A tyrosine on a helix of the target, a bacterial ethanolamine utilization protein, lay among the leucines, isoleucine and valine facing a 63-residue minibinder. Every structure and outcome here was computed rather than measured, so read each effect on binding as a prediction.

Target sequence: MKKIMLIGRTSCGKTTLTQKLMNEEVKYKKTQAVSYKSRIIDTPGEYVENKIYYKSLLVLSADAKIIILVQSAIDGATLFPPKFSTMFPKKEVIGLVTKIDLEGADIERSKRFLLEAGATEVFTIGLNDKKGLEAIKKRLVMNES

Starting binder: SPYEDLDQEKYEKMSNRERYEVAKLILPELEALGDDEINQAWIRLIREEMAYLRELIEEEENQ

Predicted structure:
């Protein structure tokens, strides 16, 4: 069973995205099935200096093949320190910018945050964004082995 | 990098029982941090992971 983990602020839209991805899993045939397990983590900006949150994140990410770092486009700050992906050396770390449809959205800044955190590619999604959801879904299916 | 104490490779090489014991040790430390909404979400996630690991351990024992 493959496992996907989403990391980001509670308010960044992870729950809605997870529900949409879970619904898509139900529609796949056995040979194309992808299992999703979302974990919503809203950490203080100091979690890298707090060993218990760091250890908790390692425990929760176990067996995940794909880590999705989620950044809201309307958030001027990021949870993710530079090179955050190095805590996941055997996993794929990708970025997702949410809320791109809202006033004040800054997609370029958000992509920069995620790339600096070590995401190898960055996707975007807005409200009712079927194309954005399909792009993410295709990426997740490509990792099916 | 500030992520040196426990690495992903070490944890993922552990048996399910060893992983359970690690998660079990984390839980009281999280509880000691307080009871705000964010910390409670972390506690819930660790408890869910422990329940999942118990299921895997039980499956292994039934093999």
């Amino acid at each position: 069973m493959k496992k996907i983990m989403l990391i980001g602020r509670t308010s960044c839209g992870k729950t809605t995205l997870t529900q949409k991805l879970m619904n898509e899993e139900v529609k796949y045939k056995k040979t194309q099935a992808v299992s999703y397990k979302s974990r919503i983590i809203d950490t203080p900006g100091e979690y890298v200096e707090n060993k218990i949150y760091y250890k908790s994140l390692l425990v929760l990410s176990a067996d995940a093949k794909i880590i999705i770092l989620v950044q809201s486009a309307i958030d001027g700050a990021t949870l993710f320190p530079p090179k955050f992906s190095t805590m996941f050396p055997k996993k794929e770390v990708i970025g997702l910018v949410t809320k791109i449809d809202l006033e004040g959205a800054d997609i370029e800044r958000s992509k920069r945050f995620l790339l600096e955190a070590g995401a190898t590619e960055v996707f975007t999604i807005g409200l009712n964004d079927k194309k954005g959801l399909e792009a993410i879904k295709k990426r997740l299916v490509m990792n099916e082995s | 990098s500030p992520y040196e104490d426990l690495d992903q490779e070490k944890y993922e090489k552990m048996s399910n029982r060893e992983r359970y014991e690690v998660a079990k040790l984390i839980l009281p430390e999280l509880e000691a941090l307080g009871d705000d909404e964010i910390n409670q979400a972390w506690i819930r996630l660790i408890r869910e992971e422990m329940a999942y690991l118990r299921e895997l351990i039980e499956e292994e024992e039934n093999q």

That tyrosine was Y53. The binder's second and third helices lay against the target from I52 to L60, while its first helix reached A62, D63 and K91. Each step tested one replacement in the current lead, the best design up to that point.

The walk began with D5Y, in the binder's opening loop, and the modelled interaction was essentially unaffected. The aspartate had only grazed the target's K55, and the tyrosine found no lasting partner. The position seemed too peripheral to matter, and D5 stayed.

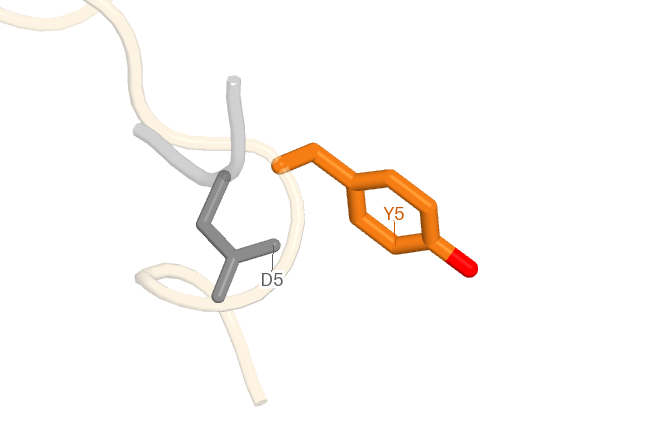
D5Y with the old binder laid onto the new pose, in the close-up scheme of old side chain gray, new orange and target blue, though no target residue is near enough to appear. In every panel, a dashed line is a polar contact in that particular model; the text follows the consensus of the predictions, so the two can differ.

Engineered into the first helix, Y11E loosened predicted binding. The tyrosine had rested on the target's V59 and A62, whereas the glutamate held on to nothing. The pose shifted, and binder E12 lost its salt bridge to target K91. A charged side chain was probably a poor substitute for a ring on this nonpolar patch.

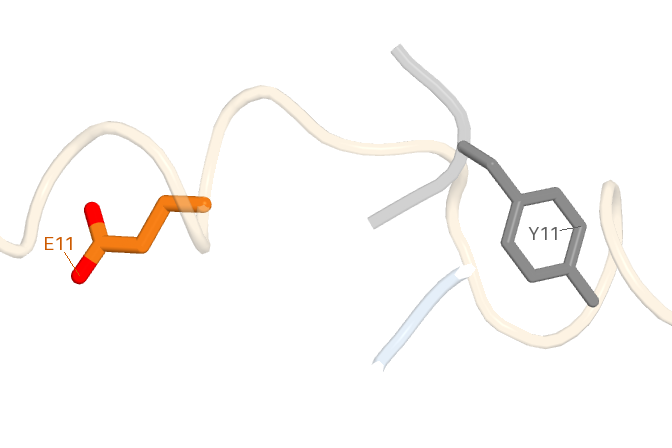
Y11E with the old binder laid onto the new pose and no target residue close enough to show.

E29F, in the second helix, came out about level with the current lead in the calculation. Glutamate and phenylalanine both leaned on the target's I52, so the ring brought no new partner. The replacement was not kept.

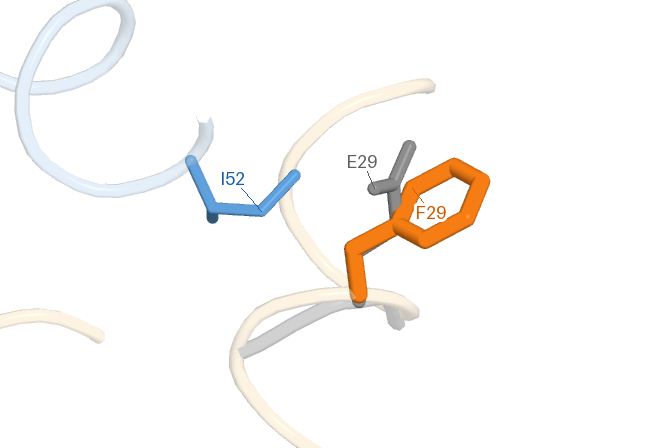
E29F beside target I52.

For W42E, in the third helix, predicted binding moved downward. The tryptophan had spread across the target's I41, T43, Y53, S56, L57 and L60. Glutamate reached only S56, and its hydrogen bond there apparently could not repay the loss of so much nonpolar contact.

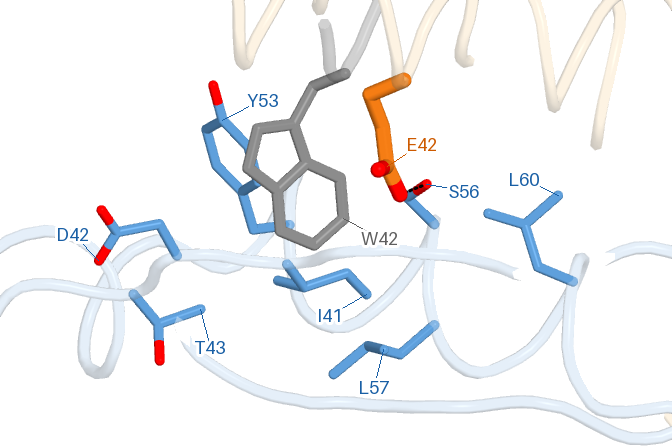
W42E with target I41, D42, T43, Y53, S56, L57 and L60.

Next came I26N, in the second helix, and the modelled interaction benefited. Isoleucine had touched the target's I52, K55, S56 and V59. Asparagine kept only K55 and S56 but formed a hydrogen bond with the serine. Pairing that hydroxyl may have been worth more than the lost hydrophobic contact, and this variant became the current lead.

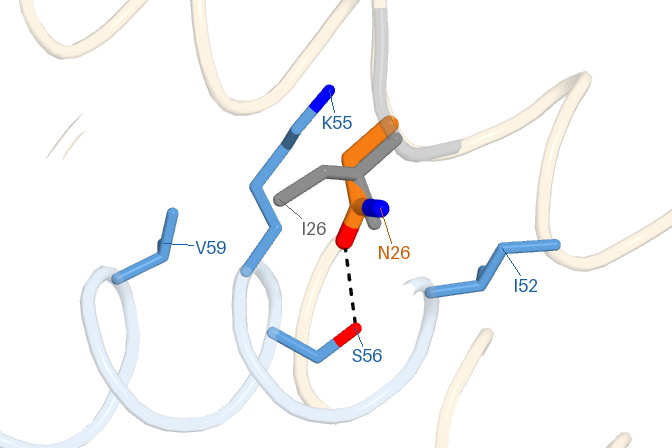
I26N among target I52, K55, S56 and V59.

Introduced into the third helix, N39T weakened predicted binding. Both asparagine and threonine hydrogen-bonded to the target's Y53, so the local contacts did not explain the drop. Farther away, binder Y11 came off target V59 and A62, which may have contributed.

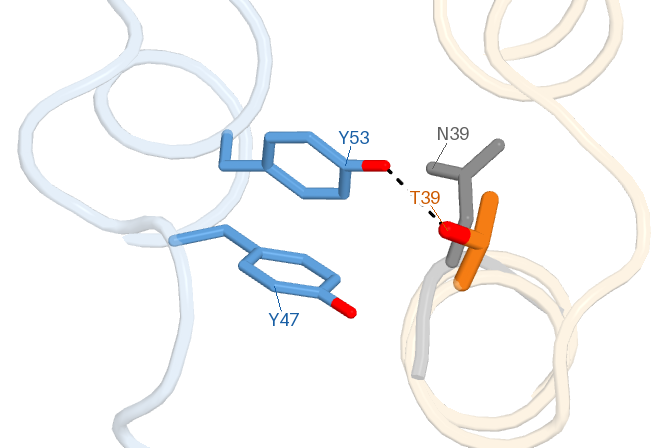
N39T near target Y47 and Y53.

The calculation placed A41T, also in the third helix, above the current lead. Alanine had made no lasting contact, while threonine reached the target's P44. The slightly larger, branched side chain plausibly filled space against the proline ring. The current lead now carried both I26N and A41T.

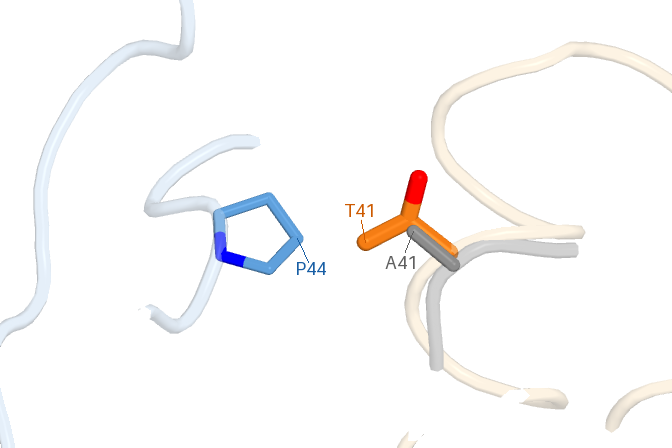
A41T beside target P44.

With E29D, in the second helix, the predicted direction was downward. In the current lead, binder E29 formed a salt bridge with the target's K55, a contact absent from the starting design. Aspartate, with the same charge but one carbon fewer, merely touched target I52. It was probably too short to hold the lysine.

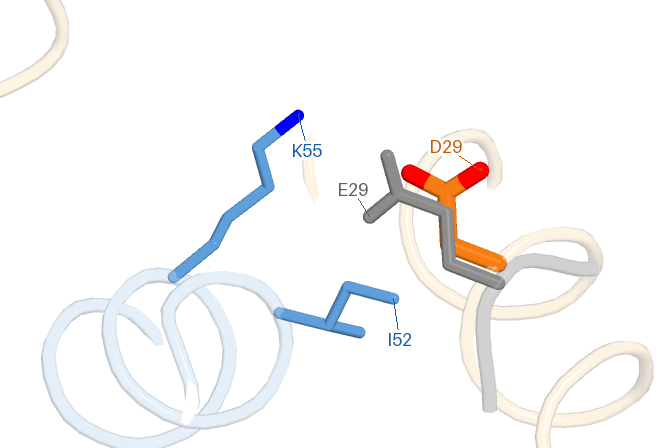
E29D with target I52 and K55.

N39T was then tried in the lead containing T41, and the modelled interaction suffered. Once more the hydrogen bond to target Y53 survived. This time the distant losses included the bond from binder E12 to the backbone of target D63. Asparagine was thus preferred in two backgrounds, though the contacts gave no clear reason.

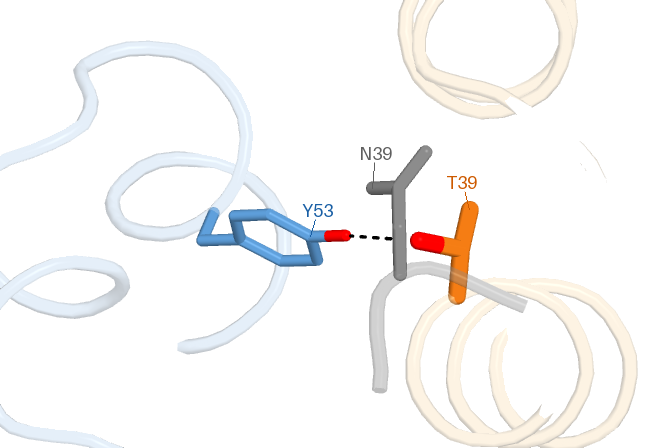
N39T beside target Y53.

Placed at the same position, N39F loosened predicted binding sharply. Phenylalanine lay against the target's Y47 and Y53 but could not form the hydrogen bond. That loss, along with the added bulk, may explain why it fell so far. Since threonine had kept the bond and still fared worse than asparagine, shape probably mattered as well as polarity.

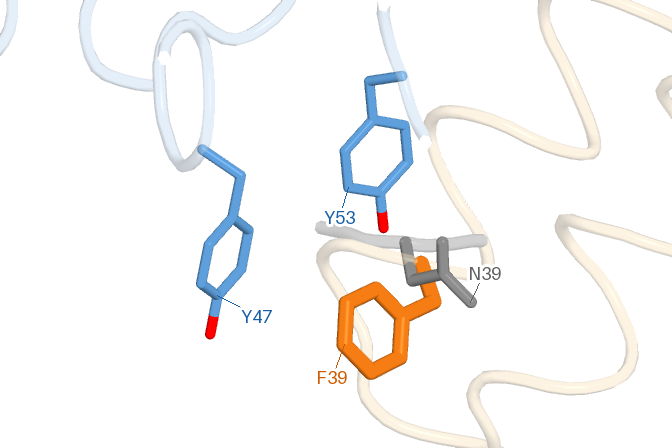
N39F with target Y47 and Y53.

I38V, in the third helix, fell below the current lead in the prediction. Isoleucine had nestled against the target's P44, E46 and Y47, whereas valine only brushed target D42. Binder D36 also lost its hydrogen bond to Y47. Removing a single carbon seemed enough to break contact with this target loop.

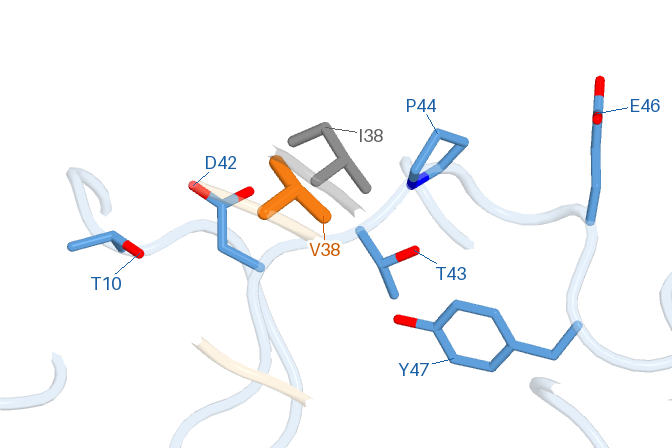
I38V with target T10, D42, T43, P44, E46 and Y47.

For N26I, which restored the original second-helix residue, predicted binding went down. Isoleucine regained the target's I52 and V59 but gave up the hydrogen bond to S56, and the salt bridge from binder E29 to target K55 disappeared. The comparison therefore favored asparagine with T41 present, just as it had without it.

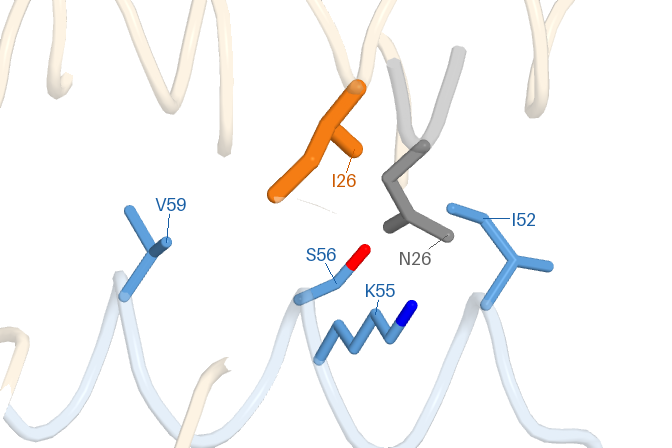
N26I among target I52, K55, S56 and V59.

The next step was W42R, in the third helix, and the modelled interaction suffered badly. In the current lead, tryptophan contacted the target's T43, P44, V48, Y53, S56, L57 and L60 and hydrogen-bonded to the backbone of E46. Arginine made a salt bridge with E46 and hydrogen bonds to T43, Y47 and Y53, yet lost both leucines and the valine. Such polar contacts can look attractive, but charged groups pay to shed their water, and this largely nonpolar site probably offered too little in return.

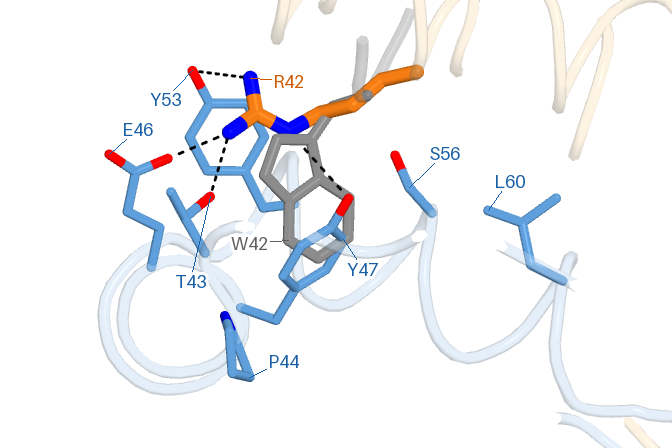
W42R with target T43, P44, E46, Y47, Y53, S56 and L60.

Built into the third helix, L45F reduced predicted affinity. Leucine had touched the target's T43 and L60; phenylalanine kept L60 and exchanged T43 for I41. Meanwhile binder T41 lost target P44, and binder I38 lost target E46. The larger ring may have nudged its neighbors out of position.

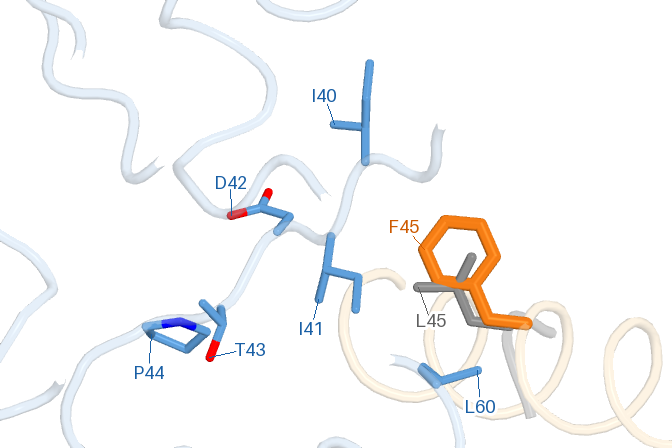
L45F with target I40, I41, D42, T43, P44 and L60.

The calculation put D36T, in the loop leading into the third helix, far below the current lead. Aspartate had hydrogen-bonded to the target's Y47, while threonine made no lasting contact, and binder I38 came away from Y47 as well. A carboxylate is a good acceptor for a tyrosine hydroxyl, and this pairing probably helped to seat that end of the helix.

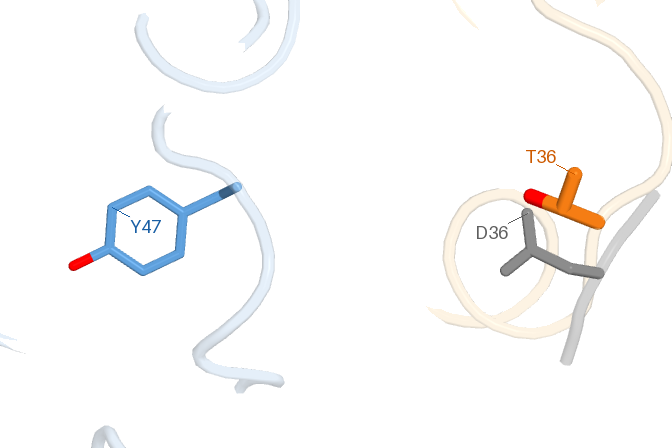
D36T near target Y47.

With W42F, in the third helix, predicted binding declined. Phenylalanine preserved contact with the target's P44, Y53, S56 and L57 but not with T43, V48 or L60, and it had no ring NH to offer the backbone of E46. Together with the glutamate and arginine results, this suggested that the site suited both the breadth of tryptophan and its hydrogen-bond donor.

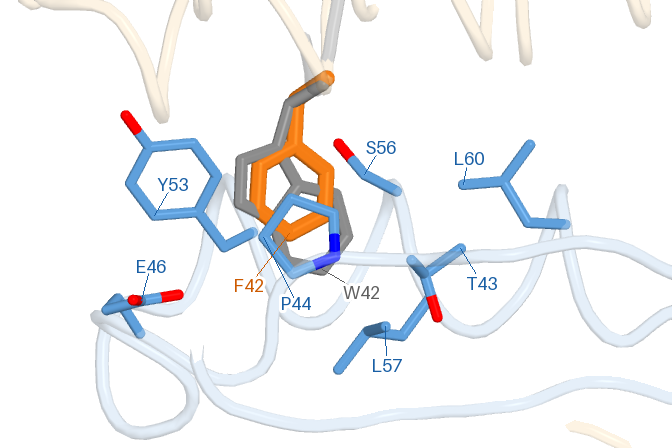
W42F with target T43, P44, E46, Y53, S56, L57 and L60.

The best design overall carried just I26N and A41T. It was predicted to bind far better than the starting design, and its interface was modelled with confidence.

Final binder: SPYEDLDQEKYEKMSNRERYEVAKLNLPELEALGDDEINQTWIRLIREEMAYLRELIEEEENQ

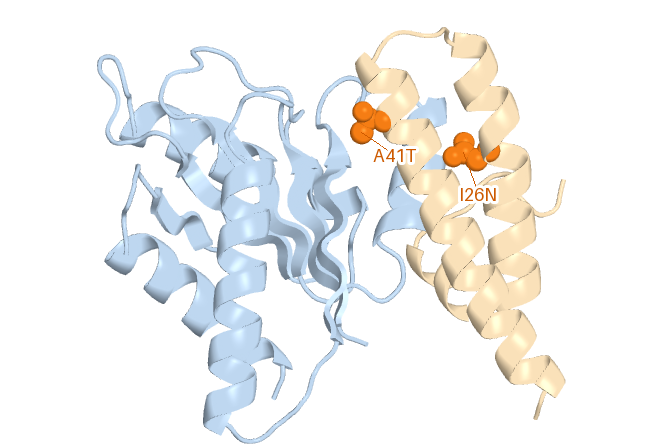
The whole final complex, with the target pale blue, the binder pale orange and the side chains that differ from the start as orange spheres.

Against this target, the predictions favored tryptophan at binder position 42, filling the surface around target Y53, L57 and L60. Around it they preferred closely fitted side chains: isoleucine at binder 38 and threonine at 41 against the target loop containing P44, and leucine at 45 against target L60. Tyrosine at binder 11 covered target V59 and A62.

They also favored specific polar partners around that core: aspartate at binder 36 for target Y47, asparagine at 39 for target Y53, asparagine at 26 for target S56, and glutamate rather than aspartate at 29 to reach target K55. The changes to avoid were charge at binder 11 or 42, smaller side chains at 38 or 42, a bulky ring at 39 or 45, and threonine at 36 or 39. Added aromatic surface at binder 5 or 29 brought no predicted gain in the starting design.